The target is a bacterial putative pre-16S rRNA nuclease.

Target sequence: MSILSIDFGERRIGLAVSDPFETMALPLPPLERTNRVEDARRIAQTARDRGIRELVMGLPLTLQGERGPAAQKTEAFAELLRAALPEGEIHFVDERMTTAQASKVLIAADLSRKRRKQVIDGMAAALILDTYLARRKRP

Starting nanobody, numbered sequentially along the chain: EVQLVESGGGQVETGGSLRLSCQASGSNFSDYSMAWFRQRPGKEREFVATISSIIGITTYGSSVKGRFTISRDNAKSTVYLQMNSLKPEDTAVYYCYAATPYEPSWGQGTQVTVSS

Predicted complex (target, then binder):
């Protein structure tokens, strides 16, 4: 069964799904934001269409590990998702780890101009899911 | 739709090395997350290694971690599996796997045989 990851952003919501073996993250087209209730409904419909019941969101904590305004907005949106998809389980991943990993790999990679743009546009949700999948595989 | 052709399989002694290649044909290779799976005699197909499409994050099955390395070359539309310190238990048909959120593809497989 696949897992859906969500990166709740200011202009767009990043999405990615796992393969059926839950081994890798596969980016989806981002969702342009309209309003929070409709955005949650559209994500819930994506999950239902794919038979997904396990969701992962990035939690943008401060460097000190505190729930600042961004984390509070993310948690508020998670409540809208729970209402729209009551059968789903929502898990959180600390984005401090994913951001550091992405920065190191992106700097080391010699990507084409087009590929760099694609990475930026779809990167966060796939990294969140990759981080979540990696933690699940370690005993 | 992508088509995958594996190569580099063969017979090798215990402790030896092999490098598998998977050549992809079709468009948008860099959009695919790539993986290797294997099927040992009498067993179900099992996960070996993945490399993500976005930033090249890799993961490995516990039985191969530290011995196998997955890599990709997007310019050549190719994914590789470097297999070191091979054991008889690594004898299997190795399959290349490519996935997007919409349609996965499998290669036909390449045989690896590790002799005692």
């Amino acid at each position: 069964m696949s897992i859906l990851s969500i990166d709740f952003g200011e202009r767009r919501i990043g999405l990615a799904v796992s393969d059926p073996f839950e081994t890798m993250a596969l980016p989806l087209p981002p969702l342009e934001r309209t309003n929070r209730v409709e955005d949650a409904r559209r994500i819930a419909q994506t999950a239902r269409d794919r038979g997904i019941r396990e969701l992962v969101m990035g939690l943008p904590l401060t460097l000190q590990g505190e729930r600042g305004p961004a984390a509070q907005k993310t948690e508020a949106f998670a409540e809208l998702l729970r209402a729209a998809l009551p059968e789903g389980e929502i898990h959180f991943v600390d984005e401090r780890m994913t951001t550091a990993q992405a920065s190191k790999v992106l700097i080391a990679a010699d990507l084409s101009r087009k590929r760099r743009k694609q990475v930026i546009d779809g990167m966060a949700a796939a990294l969140i899911l990759d981080t979540y999948l990696a933690r699940r595989k370690r005993p | 739709e992508v088509q995958l052709v594996e190569s580099g399989g063969g017979q090798v002694e215990t402790g030896g090395s092999l490098r598998l290649s998977c050549q992809a044909s079709g468009s948008n290779f860099s959009d695919y997350s790539m993986a290797w799976f294997r099927q040992r005699p009498g067993k179900e197909r099992e996960f070996v290694a993945t490399i993500s499409s976005i930033i090249g994050i890799t993961t490995y099955g516990s039985s191969v971690k530290g011995r196998f390395t997955i890599s990709r070359d997007n310019a050549k539309s190719t994914v590789y599996l470097q297999m070191n310190s091979l054991k008889p238990e690594d004898t299997a048909v190795y399959y290349c796997y490519a996935a997007t959120p919409y349609e996965p593809s499998w290669g036909q497989g390449t045989q690896v045989t590790v002799s005692s």

All structures and effects are computed, with each effect judged from the predicted interface and nothing measured in the laboratory.

## Round 1: All three loops

The mutations D31->T + I57->K + T100->Y, in the binder's CDR1, CDR2 and CDR3 respectively, are predicted to diminish binding. Neither the starting design nor this variant can be placed reliably on the target, so contacts offer no explanation. The starting design remains the current lead.

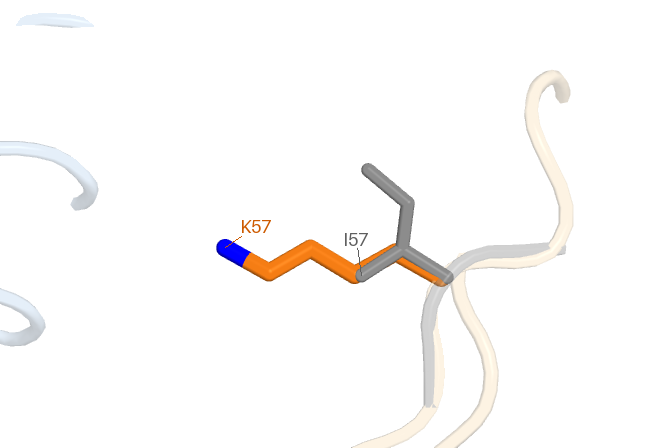
I57->K is shown with the old binder laid onto the new pose, the old side chain gray and the new one orange; target residues, blue in close-ups, are too distant to be drawn. Only one of the repeated predictions is pictured each time, with dashes for its possible hydrogen bonds; the text goes by what most predictions agree on, which may be fewer bonds.

## Round 2: Two serines

With S33->Y + S53->T, which enlarge a serine in each of CDR1 and CDR2, the modelled interaction gets weaker. The binder's placement is still uncertain, and the loss cannot be traced to either side chain.

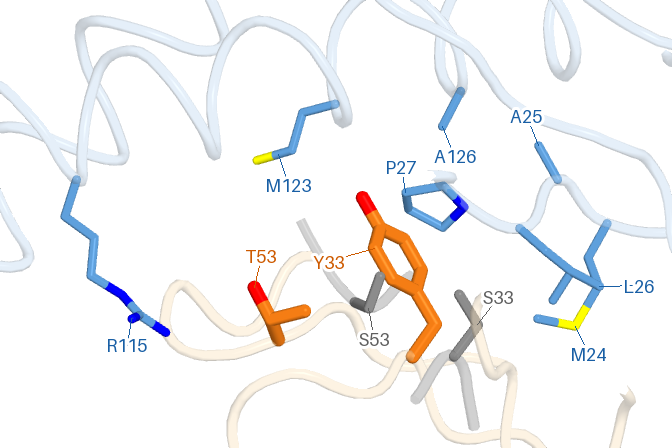
S33->Y + S53->T is shown with target M24, A25, L26, P27, R115, M123 and A126.

## Round 3: Positions 52 and 97

Combining S52->R + Y97->W also weakens the modelled interaction. CDR2 gains a positive charge and CDR3 a larger ring, but there is no dependable pose to show what either meets.

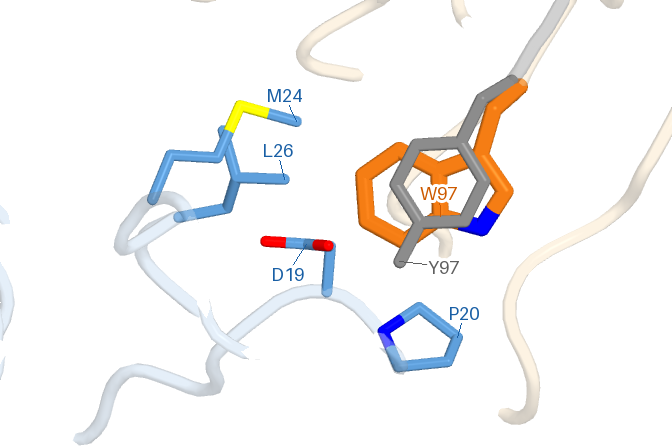
Y97->W appears with target D19, P20, M24 and L26, the old binder laid onto the new pose.

## Round 4: Position 97 alone

On its own, Y97->W is predicted to diminish binding. Tryptophan is thus unfavorable even without the arginine at binder position 52, although the unsettled pose leaves the reason open.

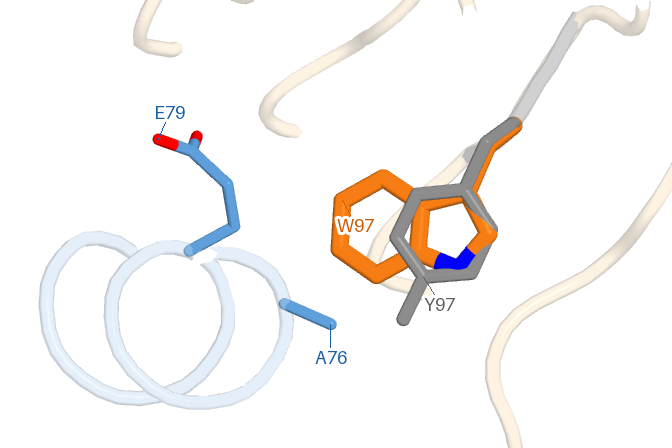
Y97->W appears with target A76 and E79, the old binder laid onto the new pose.

## Round 5: Positions 50 and 97

The modelled interaction gets weaker with T50->E + Y97->S, which add an acid to CDR2 and remove a ring from CDR3. Again there are no trustworthy contacts to interpret, and the starting design stays in place.

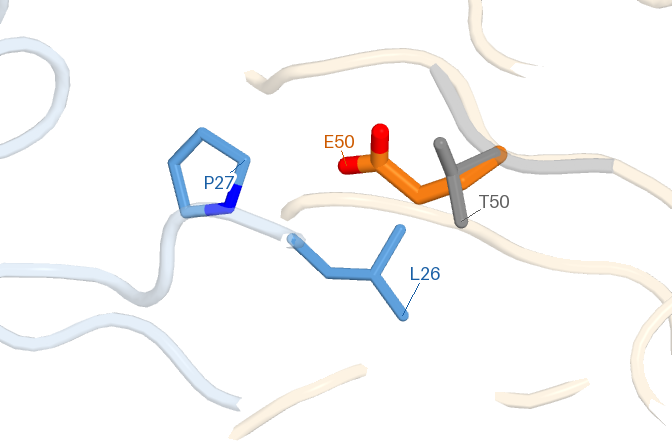
T50->E is shown with target L26 and P27, the old binder laid onto the new pose.

## Round 6: The end of CDR3

P104->H is predicted to boost binding greatly. The binder now takes up a well-defined pose, with H104 resting against target P20. A histidine ring can stack on proline, and removing the binder's own proline may also let CDR3 adopt a more suitable shape. This variant becomes the current lead.

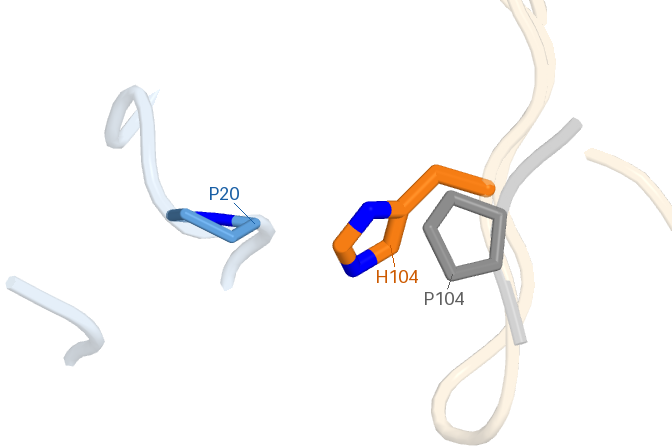
P104->H is shown beside target P20.

## Round 7: Three CDR2 positions

With S52->A + S53->G + I57->Y, the modelled interaction gets much weaker. In the current lead, neither serine has a persistent target contact and I57 only grazes target L127, yet the variant loses its defined pose. The serines may support the loop's shape, or tyrosine may be too bulky, but the combined change cannot distinguish these possibilities. None is kept.

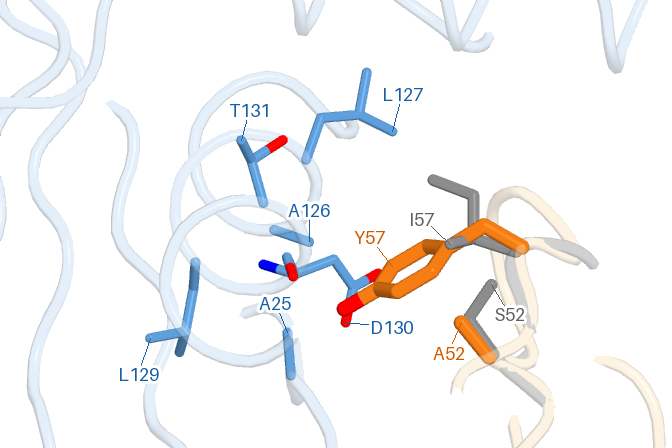
I57->Y and S52->A appear with target A25, A126, L127 and D130, the variant laid onto the earlier pose.

## Round 8: Positions 33 and 102

The pair S33->N + Y102->F is predicted to diminish binding and is dropped. In CDR1, S33 only brushes target M24, A25 and L26, whereas N33 lies against M24 and L26 and hydrogen bonds to the A25 backbone. In CDR3, F102 retains the tyrosine's contact with target L28. These apparently fuller contacts do not explain the loss.

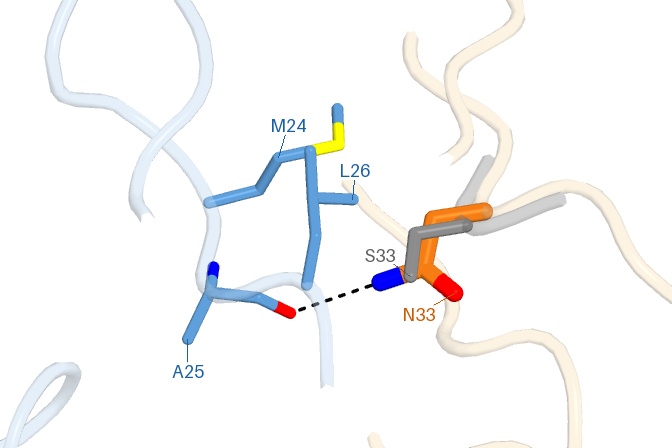
S33->N is shown with target M24, A25 and L26.

## Round 9: Positions 54 and 59

I54->W + T59->E, both in CDR2, make the modelled interaction stronger. Where I54 touches target V119, W54 spreads across P27, M123, A126 and L127 and hydrogen bonds to the backbone of A25. A broad indole with an NH donor appears well suited to this nonpolar patch and its backbone acceptor.

E59 gives up the threonine's faint contact with target T23, and binder T50 loses its contact with target M24. Tryptophan is therefore the likelier source of the gain, though it is not tested alone. Both mutations are carried forward.

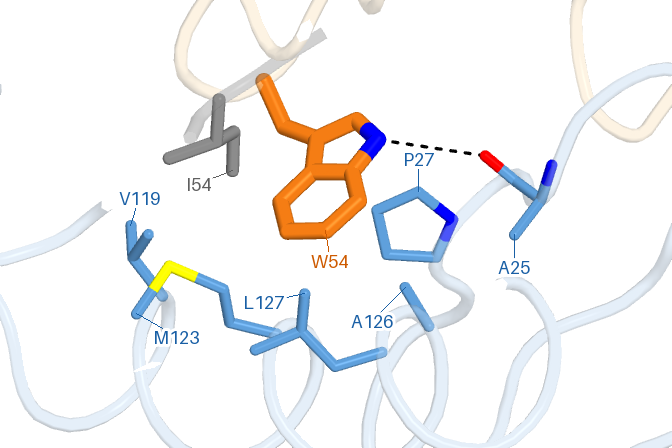
I54->W is shown among target A25, P27, V119, M123, A126 and L127.

## Round 10: Position 97 revisited

In the new background, Y97->W again weakens the modelled interaction. Binder Y97 sits against target D19, F21 and M24 and hydrogen bonds to D19. Tryptophan keeps those neighbors and adds P20 but loses the hydrogen bond, suggesting that a well-placed hydroxyl matters more here than extra surface. Y97 is retained, along with a contact between binder P101 and target V17 that the variant lacks.

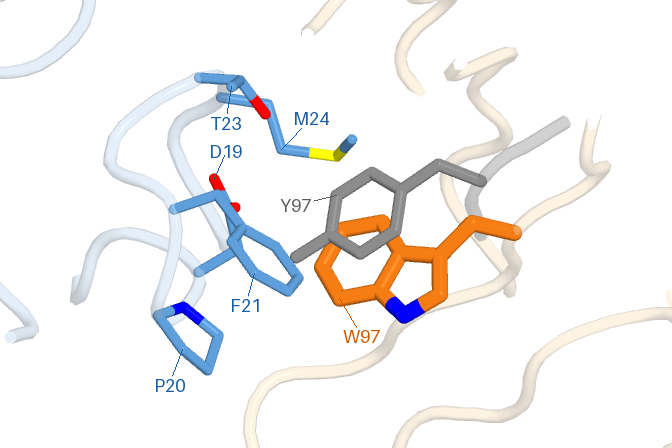
Y97->W is shown with target D19, P20, F21, T23 and M24.

## Round 11: Histidine at position 102

A large drop in predicted binding follows Y102->H. The tyrosine lies on target L28, whereas the histidine contacts and hydrogen bonds to target D49, with the binder in a different pose. The smaller, more polar ring probably covers the leucine less well, and the new bond does not appear to compensate. The current lead is unchanged.

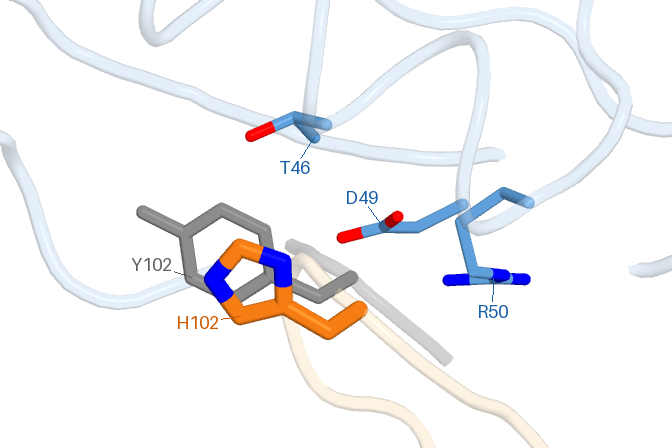
Y102->H appears with target T46, D49 and R50, the old binder laid onto the new pose.

## Round 12: Positions 33, 54 and 97

S33->L + W54->Y + Y97->F leave the modelled interaction far weaker and are discarded. No reliable pose remains. The mutations enlarge the small residue next to target M24, replace the indole bonded to target A25, and remove the hydroxyl that presumably bonds to target D19. Any of these could contribute.

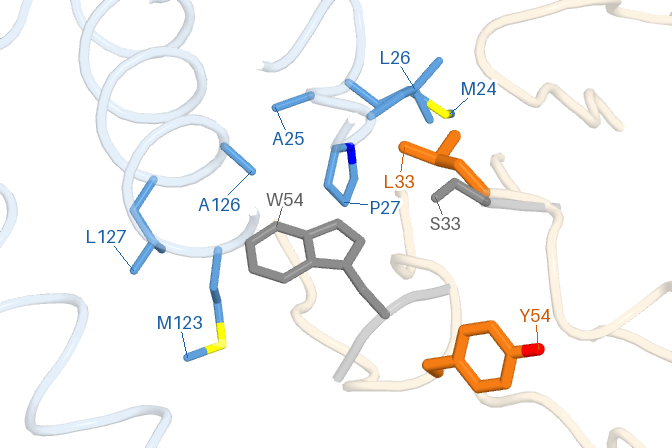
W54->Y and S33->L appear with target M24, A25, P27, M123 and L127, the variant laid onto the earlier pose.

## Round 13: Positions 57, 59 and 102

Together, I57->L + E59->T + Y102->W are predicted to boost binding. W102 keeps the contact with target L28 and extends to P29, consistent with a preference for a broad ring. L57 trades the isoleucine's contact with target V105 for glancing ones with L127 and D130. The restored T59 has no lasting partner, while binder T50 regains target M24. The separate contributions are unresolved, and all three mutations enter the current lead.

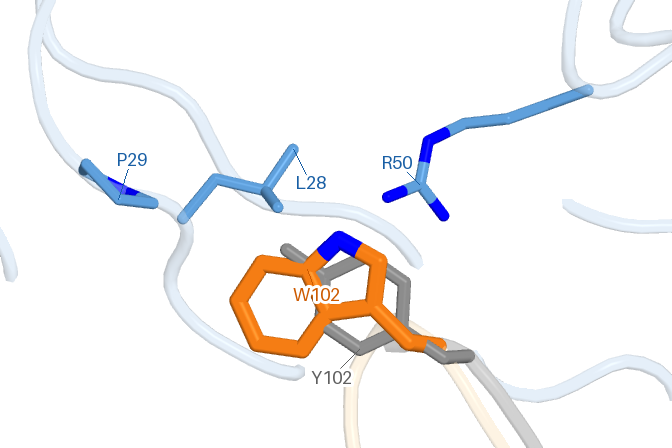
Y102->W is shown with target L28, P29 and R50.

## Round 14: Positions 50, 55 and 102

The modelled interaction gets much weaker with T50->H + I55->W + W102->D. H50 still meets target M24, but position 55 moves from target V105 and M123 to L106. D102 forms a salt bridge with target R50 in place of the tryptophan's contacts with L28 and P29. One charge pair plausibly cannot repay the nonpolar packing surrendered at two sites, although no mutation is isolated. All three are set aside.

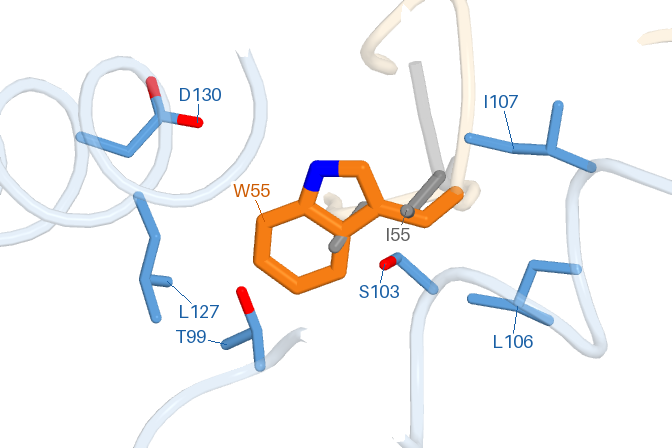
I55->W appears with target S103, L106, I107 and L127, the old binder laid onto the new pose.

## Round 15: Serine at position 50

T50->S leaves predicted binding essentially unchanged. Both side chains touch target M24, so the threonine's methyl group seems to add little at this CDR2 site. The current lead keeps T50.

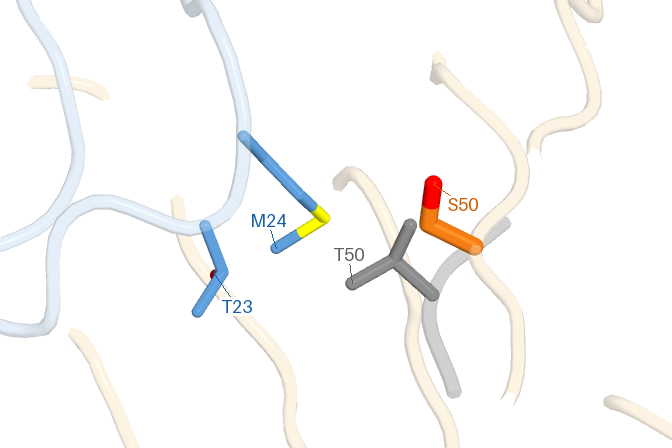
T50->S is shown with target T23 and M24.

## Round 16: Positions 31 and 100

With D31->N + T100->I, the modelled interaction gets stronger. The mutated residues' own contacts do not explain this: position 31 still has no stable partner, and position 100 still only skims target L26. Nearby, however, binder W102 leaves target P29 and gains V17, T46 and R50, while binder P101 loses a backbone hydrogen bond to R50. The benefit may thus come indirectly, through a reseating of CDR3. Both mutations are kept.

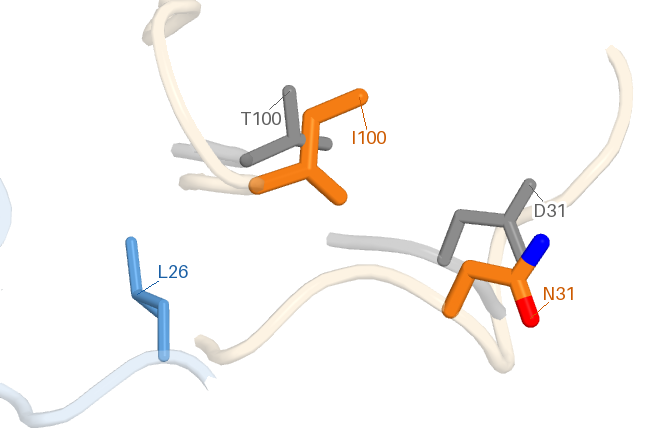
D31->N + T100->I is shown with target L26.

## Round 17: Positions 33 and 99

S33->T + A99->P are predicted to diminish binding sharply. In the current lead, S33 rests on target M24 and A99 on target L26; the variant cannot be placed with confidence. A branched side chain may crowd the methionine, or proline may distort CDR3. Neither mutation is adopted.

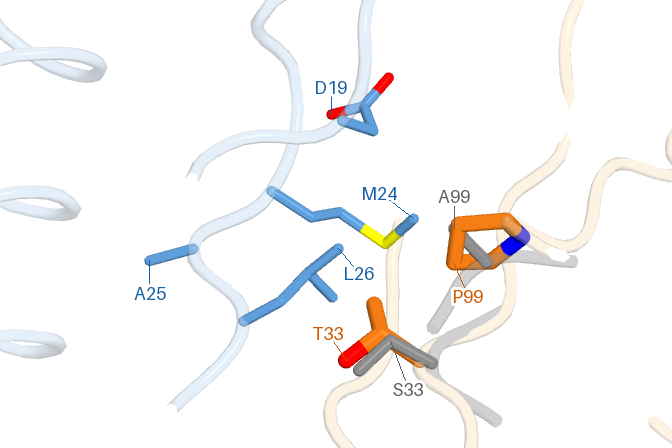
S33->T + A99->P appears with target D19, M24, A25 and L26, the variant laid onto the earlier pose.

## The final design and the target's preferences

The best design is the one from round 16, whose modelled interaction is far stronger than that of the starting nanobody and whose interface is confidently predicted. It carries D31->N + I54->W + I57->L + T100->I + Y102->W + P104->H.

Final sequence: EVQLVESGGGQVETGGSLRLSCQASGSNFSNYSMAWFRQRPGKEREFVATISSWIGLTTYGSSVKGRFTISRDNAKSTVYLQMNSLKPEDTAVYYCYAAIPWEHSWGQGTQVTVSS

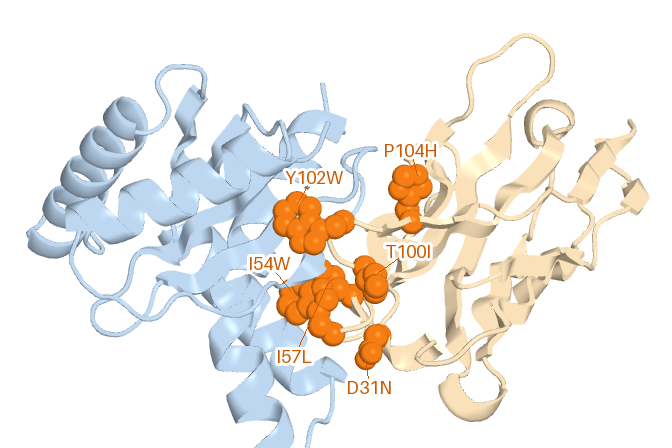
The final complex is shown with the target pale blue, the binder pale orange and the side chains that differ from the start as orange spheres.

The predictions favor a largely nonpolar interface built around four binder rings. H104, the only single mutation to give a large predicted gain, lies on target P20 and F21. Y97 covers target D19, F21 and M24 and hydrogen bonds to D19. W54 spans target P27 and the helical residues M123, A126 and L127 while bonding to the A25 backbone. W102 meets target V17, L28, T46, R50 and I52.

Around these rings, the favored loop residues are small or aliphatic. Binder S33, A35 and T50 gather around target M24, with serine serving about equally well at position 50. Binder A99 and P101 lie on target L26, and in the final model I55 and L57 both touch target V105. From the framework, F37 and W106 add contacts with target T23 and F21 respectively.

The predictions disfavor tryptophan at binder position 97 and histidine at 102. Larger residues at 33, replacement of W54, tryptophan at 55, proline at 99 and aspartate at 102 also warrant caution, although each is tested only alongside other mutations. Overall, they favor preserving broad ring packing and the hydrogen bonds to target D19 and A25 over exchanging that packing for a new hydrogen bond or salt bridge.